Engineer: How can a small helical binder cover a leucine-rich patch while satisfying the charged side chains and exposed backbone around it? That is the problem posed by this DUF3368 domain-containing protein from Euryarchaeota.

The target: MKVVINTTTLSVFGRLKKIDLLRRLVGSSEILIPKQVVQEYSLIIDDKDGIPNSFRVLEVAIDEKSNLGSGENACIEIAKEEKAVFVTDDLRARRIASSEGIKITGTLGLILAGVESGRITREEEREILKEIYARKLLYISRSLYKELLRKTSSI

The starting 66-residue minibinder: MSEEEKLIERGKKKFKEKRAPPIYVRLFKSMVKDKIKNGEKFDAEEIIDEILDSFGGYFFESEENQ

The two are predicted to dock like this:
Amino acid sequence: MKVVINTTTLSVFGRLKKIDLLRRLVGSSEILIPKQVVQEYSLIIDDKDGIPNSFRVLEVAIDEKSNLGSGENACIEIAKEEKAVFVTDDLRARRIASSEGIKITGTLGLILAGVESGRITREEEREILKEIYARKLLYISRSLYKELLRKTSSI
Amino acid sequence: MSEEEKLIERGKKKFKEKRAPPIYVRLFKSMVKDKIKNGEKFDAEEIIDEILDSFGGYFFESEENQ
């Protein structure tokens, strides 16, 4: 299985200093990163280690979609060409990708799926959820955040 | 069947149609129960949509058929 990662998801794990956890979350799946996303990431995150060699960086010609940045457009093109799952939290990108038959998930969905499959522990989930919420790395409503923490603490 | 049970079954059906992981159902059930316990007005479809929008609609392991 192949997974294409957008700038937002990569940046969340980069800011957490947990790119290795992102590798573990997808299990044996190949991680695909468009060159445009690498470029956007480098402008946002001062990550001296860069993108791991285990991630496959791809160049694609952009077929621009309405209202999407170049990173998102590149992800959609790669997802079509590689038949990859597209990880995005942008609702507009999800609608466009879904209309083209691309399978989609989100950053939090990836994390929850990783816990359910045993690829990461509930303690690892709790740690990153707390930091994501406190640092506003992704939007989570207060009620949903409290519910997620309640579930992760009830092991 | 109680109104709570009807809402939960509707949520289970919706999440199954979206091939969502089991935890989405658990979160939904817990949130609905809390709203009812506290006497809060809510729309079950809005809670379902909040979960789907926050986490994504599809479980990526559904790719096993490819």

Analyst: All structures and binding outcomes here are computed, and none is measured. Replacements are always in the binder, and the residues they touch belong to the target.

Engineer: What does L27I do? Leu27, in the binder's second helix, rests against Leu148.

Analyst: The modelled interface improves, making this the best design so far. Ile27 only grazes Leu112, Leu144, Glu147 and Leu148, while binder Gly57 gains a backbone hydrogen bond to Ile104. The benefit may be indirect.

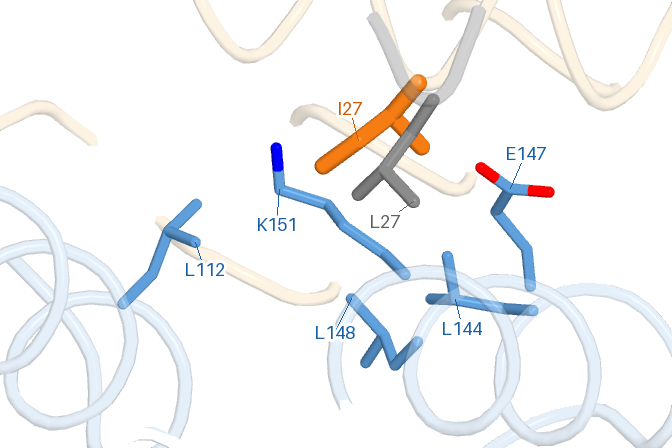
L27I near target Leu112 and Leu148, with the old side chain gray, the new orange and target residues blue. The close-ups each come from a single predicted structure, whose polar contacts are dashed; the text follows the consensus of the predictions, so the two can differ.

Engineer: And S30D/G56P/Y58F? Ser30 hydrogen-bonds to Glu147 and Arg150; loop residues Gly56 and Tyr58 skim the region around Thr105.

Analyst: Computed binding goes down sharply, and the mutant is dropped. No reliable pose emerges. Aspartate might repel Glu147, or proline strain the loop, but their effects cannot be separated.

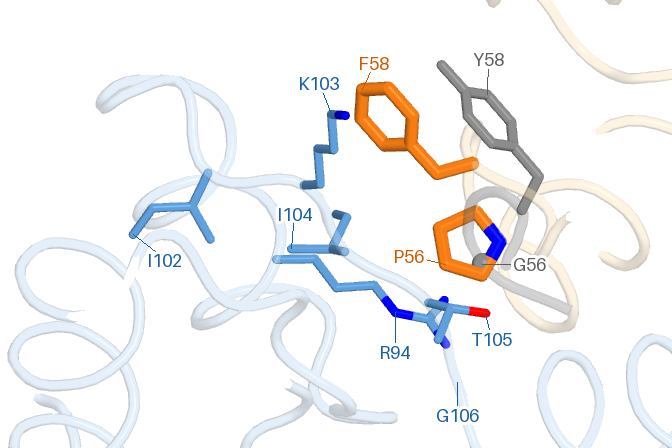
Y58F and G56P near target Ile104, Thr105 and Gly106.

Engineer: In I23D/D34E, Ile23 starts against Leu112 and Lys151, and Asp34 pairs with Arg150.

Analyst: It is a poorer predicted binder and is set aside. Asp23 still touches Leu112 but sits near Glu116, probably repelling it, while Glu34 holds no lasting contact.

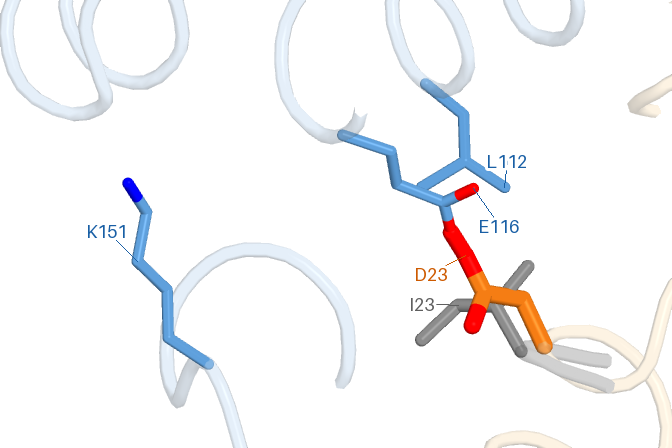
I23D beside target Leu112, Glu116 and Lys151.

Engineer: What about E50D/Y58D? Glu50, in the third helix, hydrogen-bonds to Ser141 and touches Leu144; Tyr58 brushes Ile104 and Thr105.

Analyst: The pair is predicted to improve binding and is kept. The pose shifts: Asp50 retains both contacts, Asp58 meets Lys103 and bonds backbone to backbone with Ile104, and binder Lys35 reaches Ser143. Either replacement could be responsible.

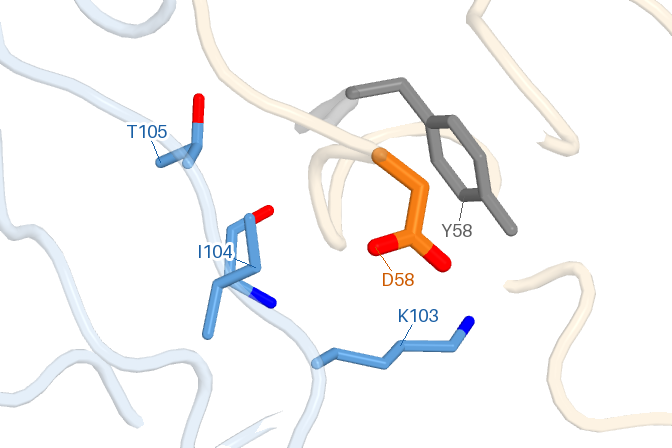
Y58D beside target Lys103, Ile104 and Thr105.

Engineer: Now I23Q/F59L/F60M. Ile23 touches Leu112 and Glu116; in the fourth helix, Phe59 touches Ala113, and Phe60 touches Met1 and Val3.

Analyst: Computed binding holds level, so the mutant is not adopted. Gln23 keeps both contacts, while Leu59 and Met60 make only glancing ones, suggesting that these rings contribute little in this pose.

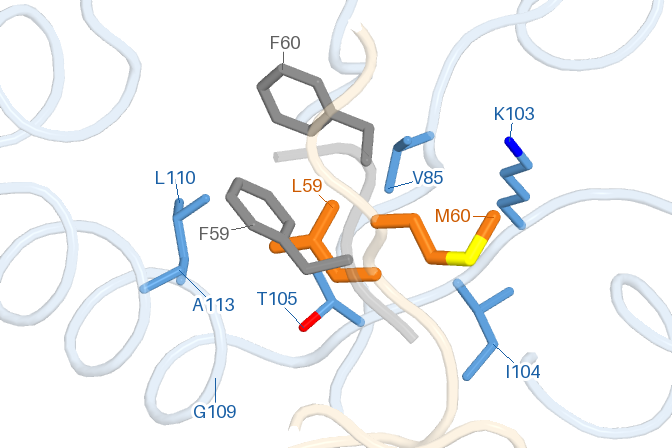
F59L and F60M near target Thr105, Gly109 and Ala113.

Engineer: How does F59A/E63L/Q66N fare? Phe59 lies on Ala113, Glu63 on Met1, and Gln66 has no regular partner.

Analyst: This is expected to be a stronger binder, and it becomes the best design so far. Ala59 nestles against Val85 and Lys103 through Thr105, pairing backbones with Ile104. Leu63 covers Met1, Thr105 and Leu110, and Asn66 hydrogen-bonds to Val26, Ser29 and Arg119. Together they plausibly seat the helix more snugly.

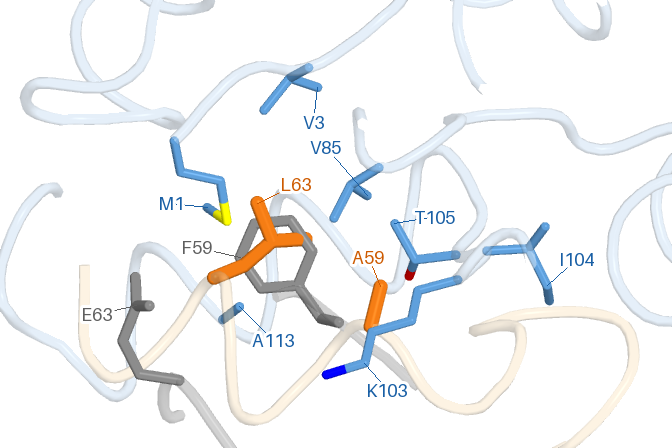
F59A and E63L near target Met1, Val85 and Ile104.

Engineer: Take L52D/D53W. Both original residues hydrogen-bond to Arg94 through backbone, and Asp53 also touches Leu91.

Analyst: The modelled interface deteriorates, so neither stays. Trp53 adds contact with Tyr139, but Asp52 loses the hydrogen bond. That loss, or charging a formerly greasy position, may outweigh the added packing.

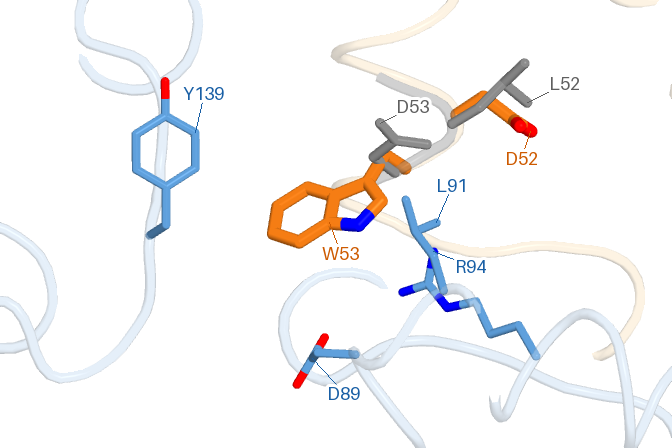
L52D and D53W near target Leu91, Arg94 and Tyr139.

Engineer: And D50F alone? Asp50 bonds to Ser141 and lies against Leu144.

Analyst: It is a much poorer predicted binder and is discarded. Phe50 touches both but loses the hydrogen bond, and binder Met31 leaves Ser143 and Leu144. The spot seems to suit a polar acceptor, which aspartate and glutamate both supply.

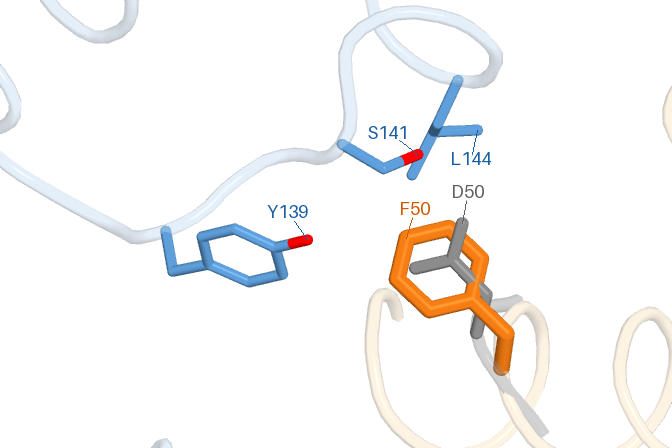
D50F beside target Ser141 and Leu144.

Engineer: What of F55A/S62F? Phe55 spans Leu108, Gly109, Leu112, Leu144 and Leu148; Ser62 hydrogen-bonds to Lys103.

Analyst: Computed binding goes down, and both are left behind. Ala55 keeps its backbone bonds but packs against Leu108 alone, probably leaving the patch underfilled. Phe62 touches Met1, Val85 and Lys103 without the hydrogen bond, so it may share the cost.

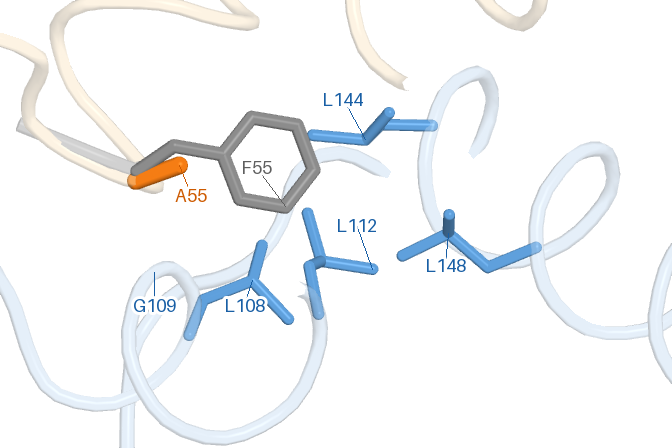
F55A among target Leu108, Leu112, Leu144 and Leu148.

Engineer: Does D53N matter? Asp53 touches Leu91 and has a backbone bond to Arg94.

Analyst: Predicted binding is essentially unchanged, and aspartate stays. Asn53 makes the same contacts, so the charge appears dispensable.

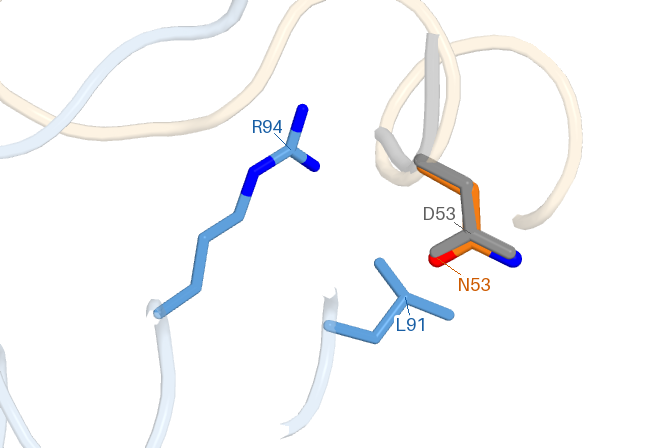
D53N beside target Leu91 and Arg94.

Engineer: Consider S30G/S62D/E64V. Ser30 bonds to Glu147 and Arg150, Ser62 bonds to Lys103, and Glu64 lies against Glu116.

Analyst: The modelled interface improves, and all are carried forward. Asp62 forms a salt bridge with Lys103, and Val64 settles on Ala113, Glu116 and Ser117, removing an acid from beside another acid. Better charge matching probably offsets the hydrogen bonds that Gly30 gives up.

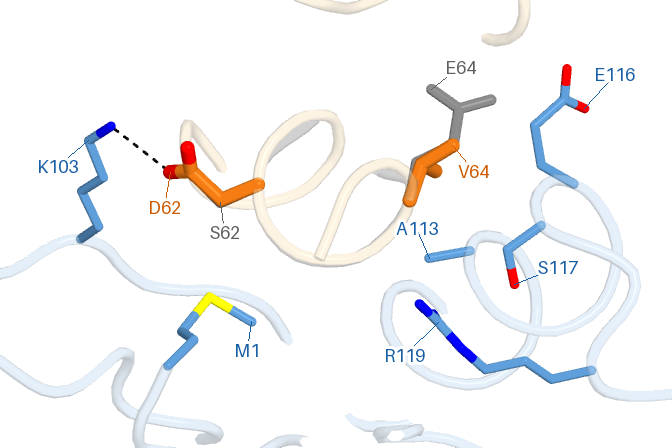
S62D and E64V near target Lys103, Ala113 and Glu116.

Engineer: And S2T/E4L/G56P? Ser2 and Glu4 stay clear of the target; Gly56 grazes Arg94 and Ile104 through Gly106.

Analyst: This mutant is expected to be a weaker binder and is dropped. Pro56 presses on Arg94, Ile104 and Thr105, but binder Phe55 loses its backbone bonds to Thr105 and Gly106. Proline's rigidity is the likely cause, since the other replacements make no lasting contact.

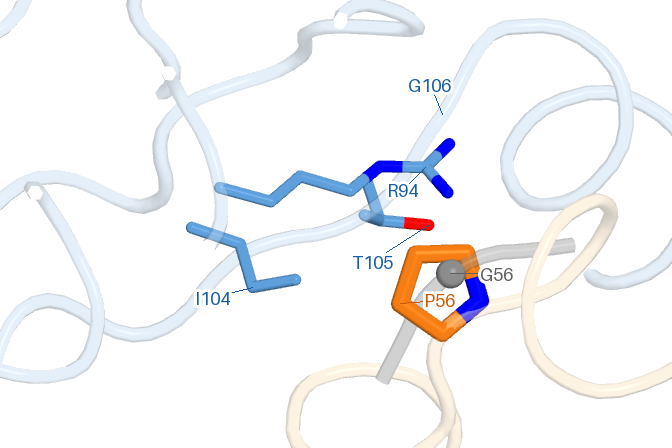
G56P beside target Arg94, Thr105 and Gly106.

Engineer: With N38D/L52W/D58R, Asn38 starts lightly against Lys146 and Leu52 against Arg94. Asp58 touches Lys103 and bonds to Ile104's backbone.

Analyst: Computed binding hardly moves, so the best design so far stands. Asp38 gains a salt bridge to Lys146, Trp52 remains peripheral, and Arg58 merely brushes Ile104. Gain and loss may cancel.

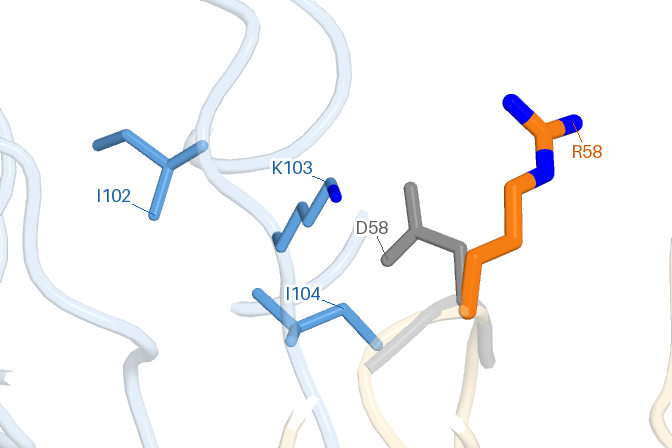
D58R near target Lys103 and Ile104.

Engineer: What happens with D58N/L63E? Asp58 has those same contacts, and Leu63 covers Met1, Thr105, Leu110 and Ala113.

Analyst: The pair is predicted to impair binding and is not kept. Asn58 only skims Ile104, Glu63 disengages, and binder Ala59 loses its backbone bond. Putting charge on that largely nonpolar surface probably hurts, though Asn58 may contribute.

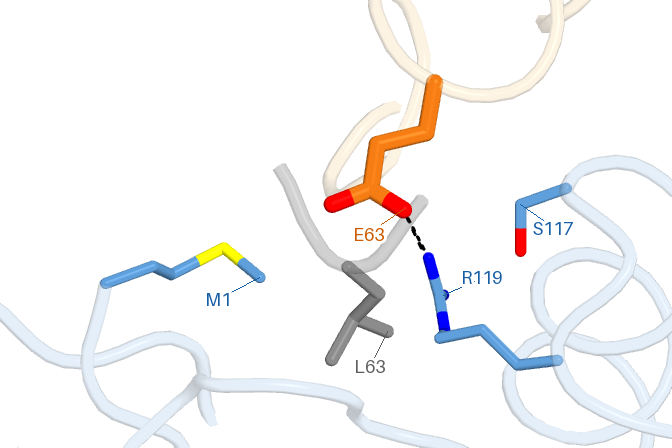
L63E near target Met1, Ser117 and Arg119, with the old binder laid onto the new pose.

Engineer: And F55L, where the ring spans the leucine patch?

Analyst: The modelled interface is about as good, and phenylalanine stays. Leu55 keeps the backbone bonds but, like alanine, packs only on Leu108. That tempers the underfilling explanation: the ring is not essential, and S62F may account for some of the earlier decline.

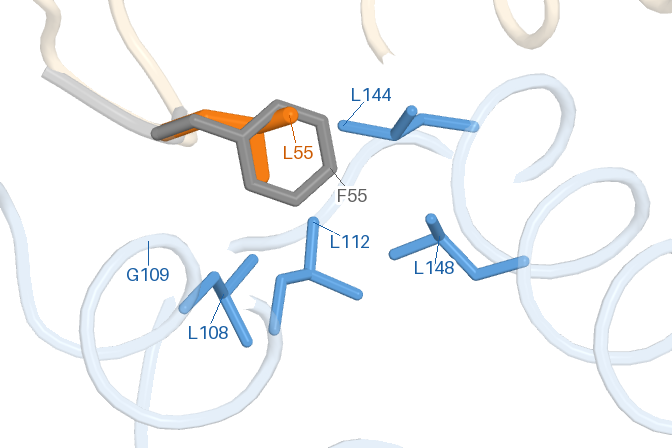
F55L among target Leu108, Leu112 and Leu148.

Engineer: How about Y24F/L63I? Tyr24 grazes Leu112, and Leu63 sits among Met1, Thr105, Leu110 and Ala113.

Analyst: It is a comparable predicted binder and is not adopted. Phe24 still grazes Leu112, and Ile63 retains all but Thr105, suggesting that either aliphatic shape serves.

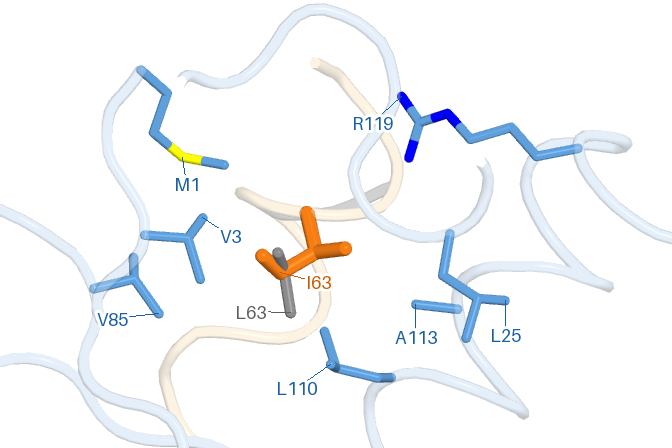
L63I near target Met1, Leu110 and Ala113.

Engineer: And I51V? Ile51 has no persistent target contact.

Analyst: Computed binding stays about the same, and isoleucine remains. Val51 is also out of contact, which probably explains the indifference.

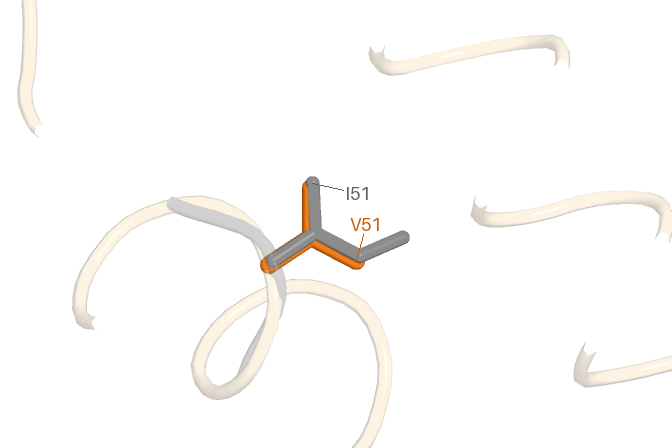
I51V, with no target residue close enough to draw.

Engineer: Which design comes out best overall?

Analyst: The one combining L27I, E50D/Y58D, F59A/E63L/Q66N and S30G/S62D/E64V. It is a far better predicted binder than the start, with a confidently modelled interface.

Its sequence: MSEEEKLIERGKKKFKEKRAPPIYVRIFKGMVKDKIKNGEKFDAEEIIDDILDSFGGDAFEDLVNN

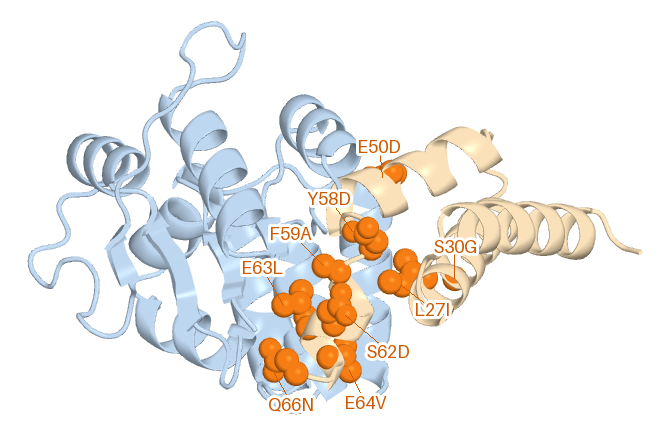
The final complex, with the target pale blue, the binder pale orange and changed side chains as orange spheres.

Engineer: So what does this target want?

Analyst: The predictions favor a hydrogen-bond acceptor at binder position 50, facing target Ser141, and phenylalanine or leucine at 55, over the leucine patch. They favor backbone bonds from binder residues 55 to 59 to target Ile104 through Gly106, with glycine retained at 56.

From combined replacements, less certainly, they favor a small residue at binder position 59, aspartates at 58 and 62 near target Lys103, aliphatic side chains at 63 and 64 around target Ala113, and a polar residue at 66.

They disfavor an aromatic ring at binder position 50, and probably proline at 56, glutamate at 63, and acids at 23 or 64 beside target Glu116.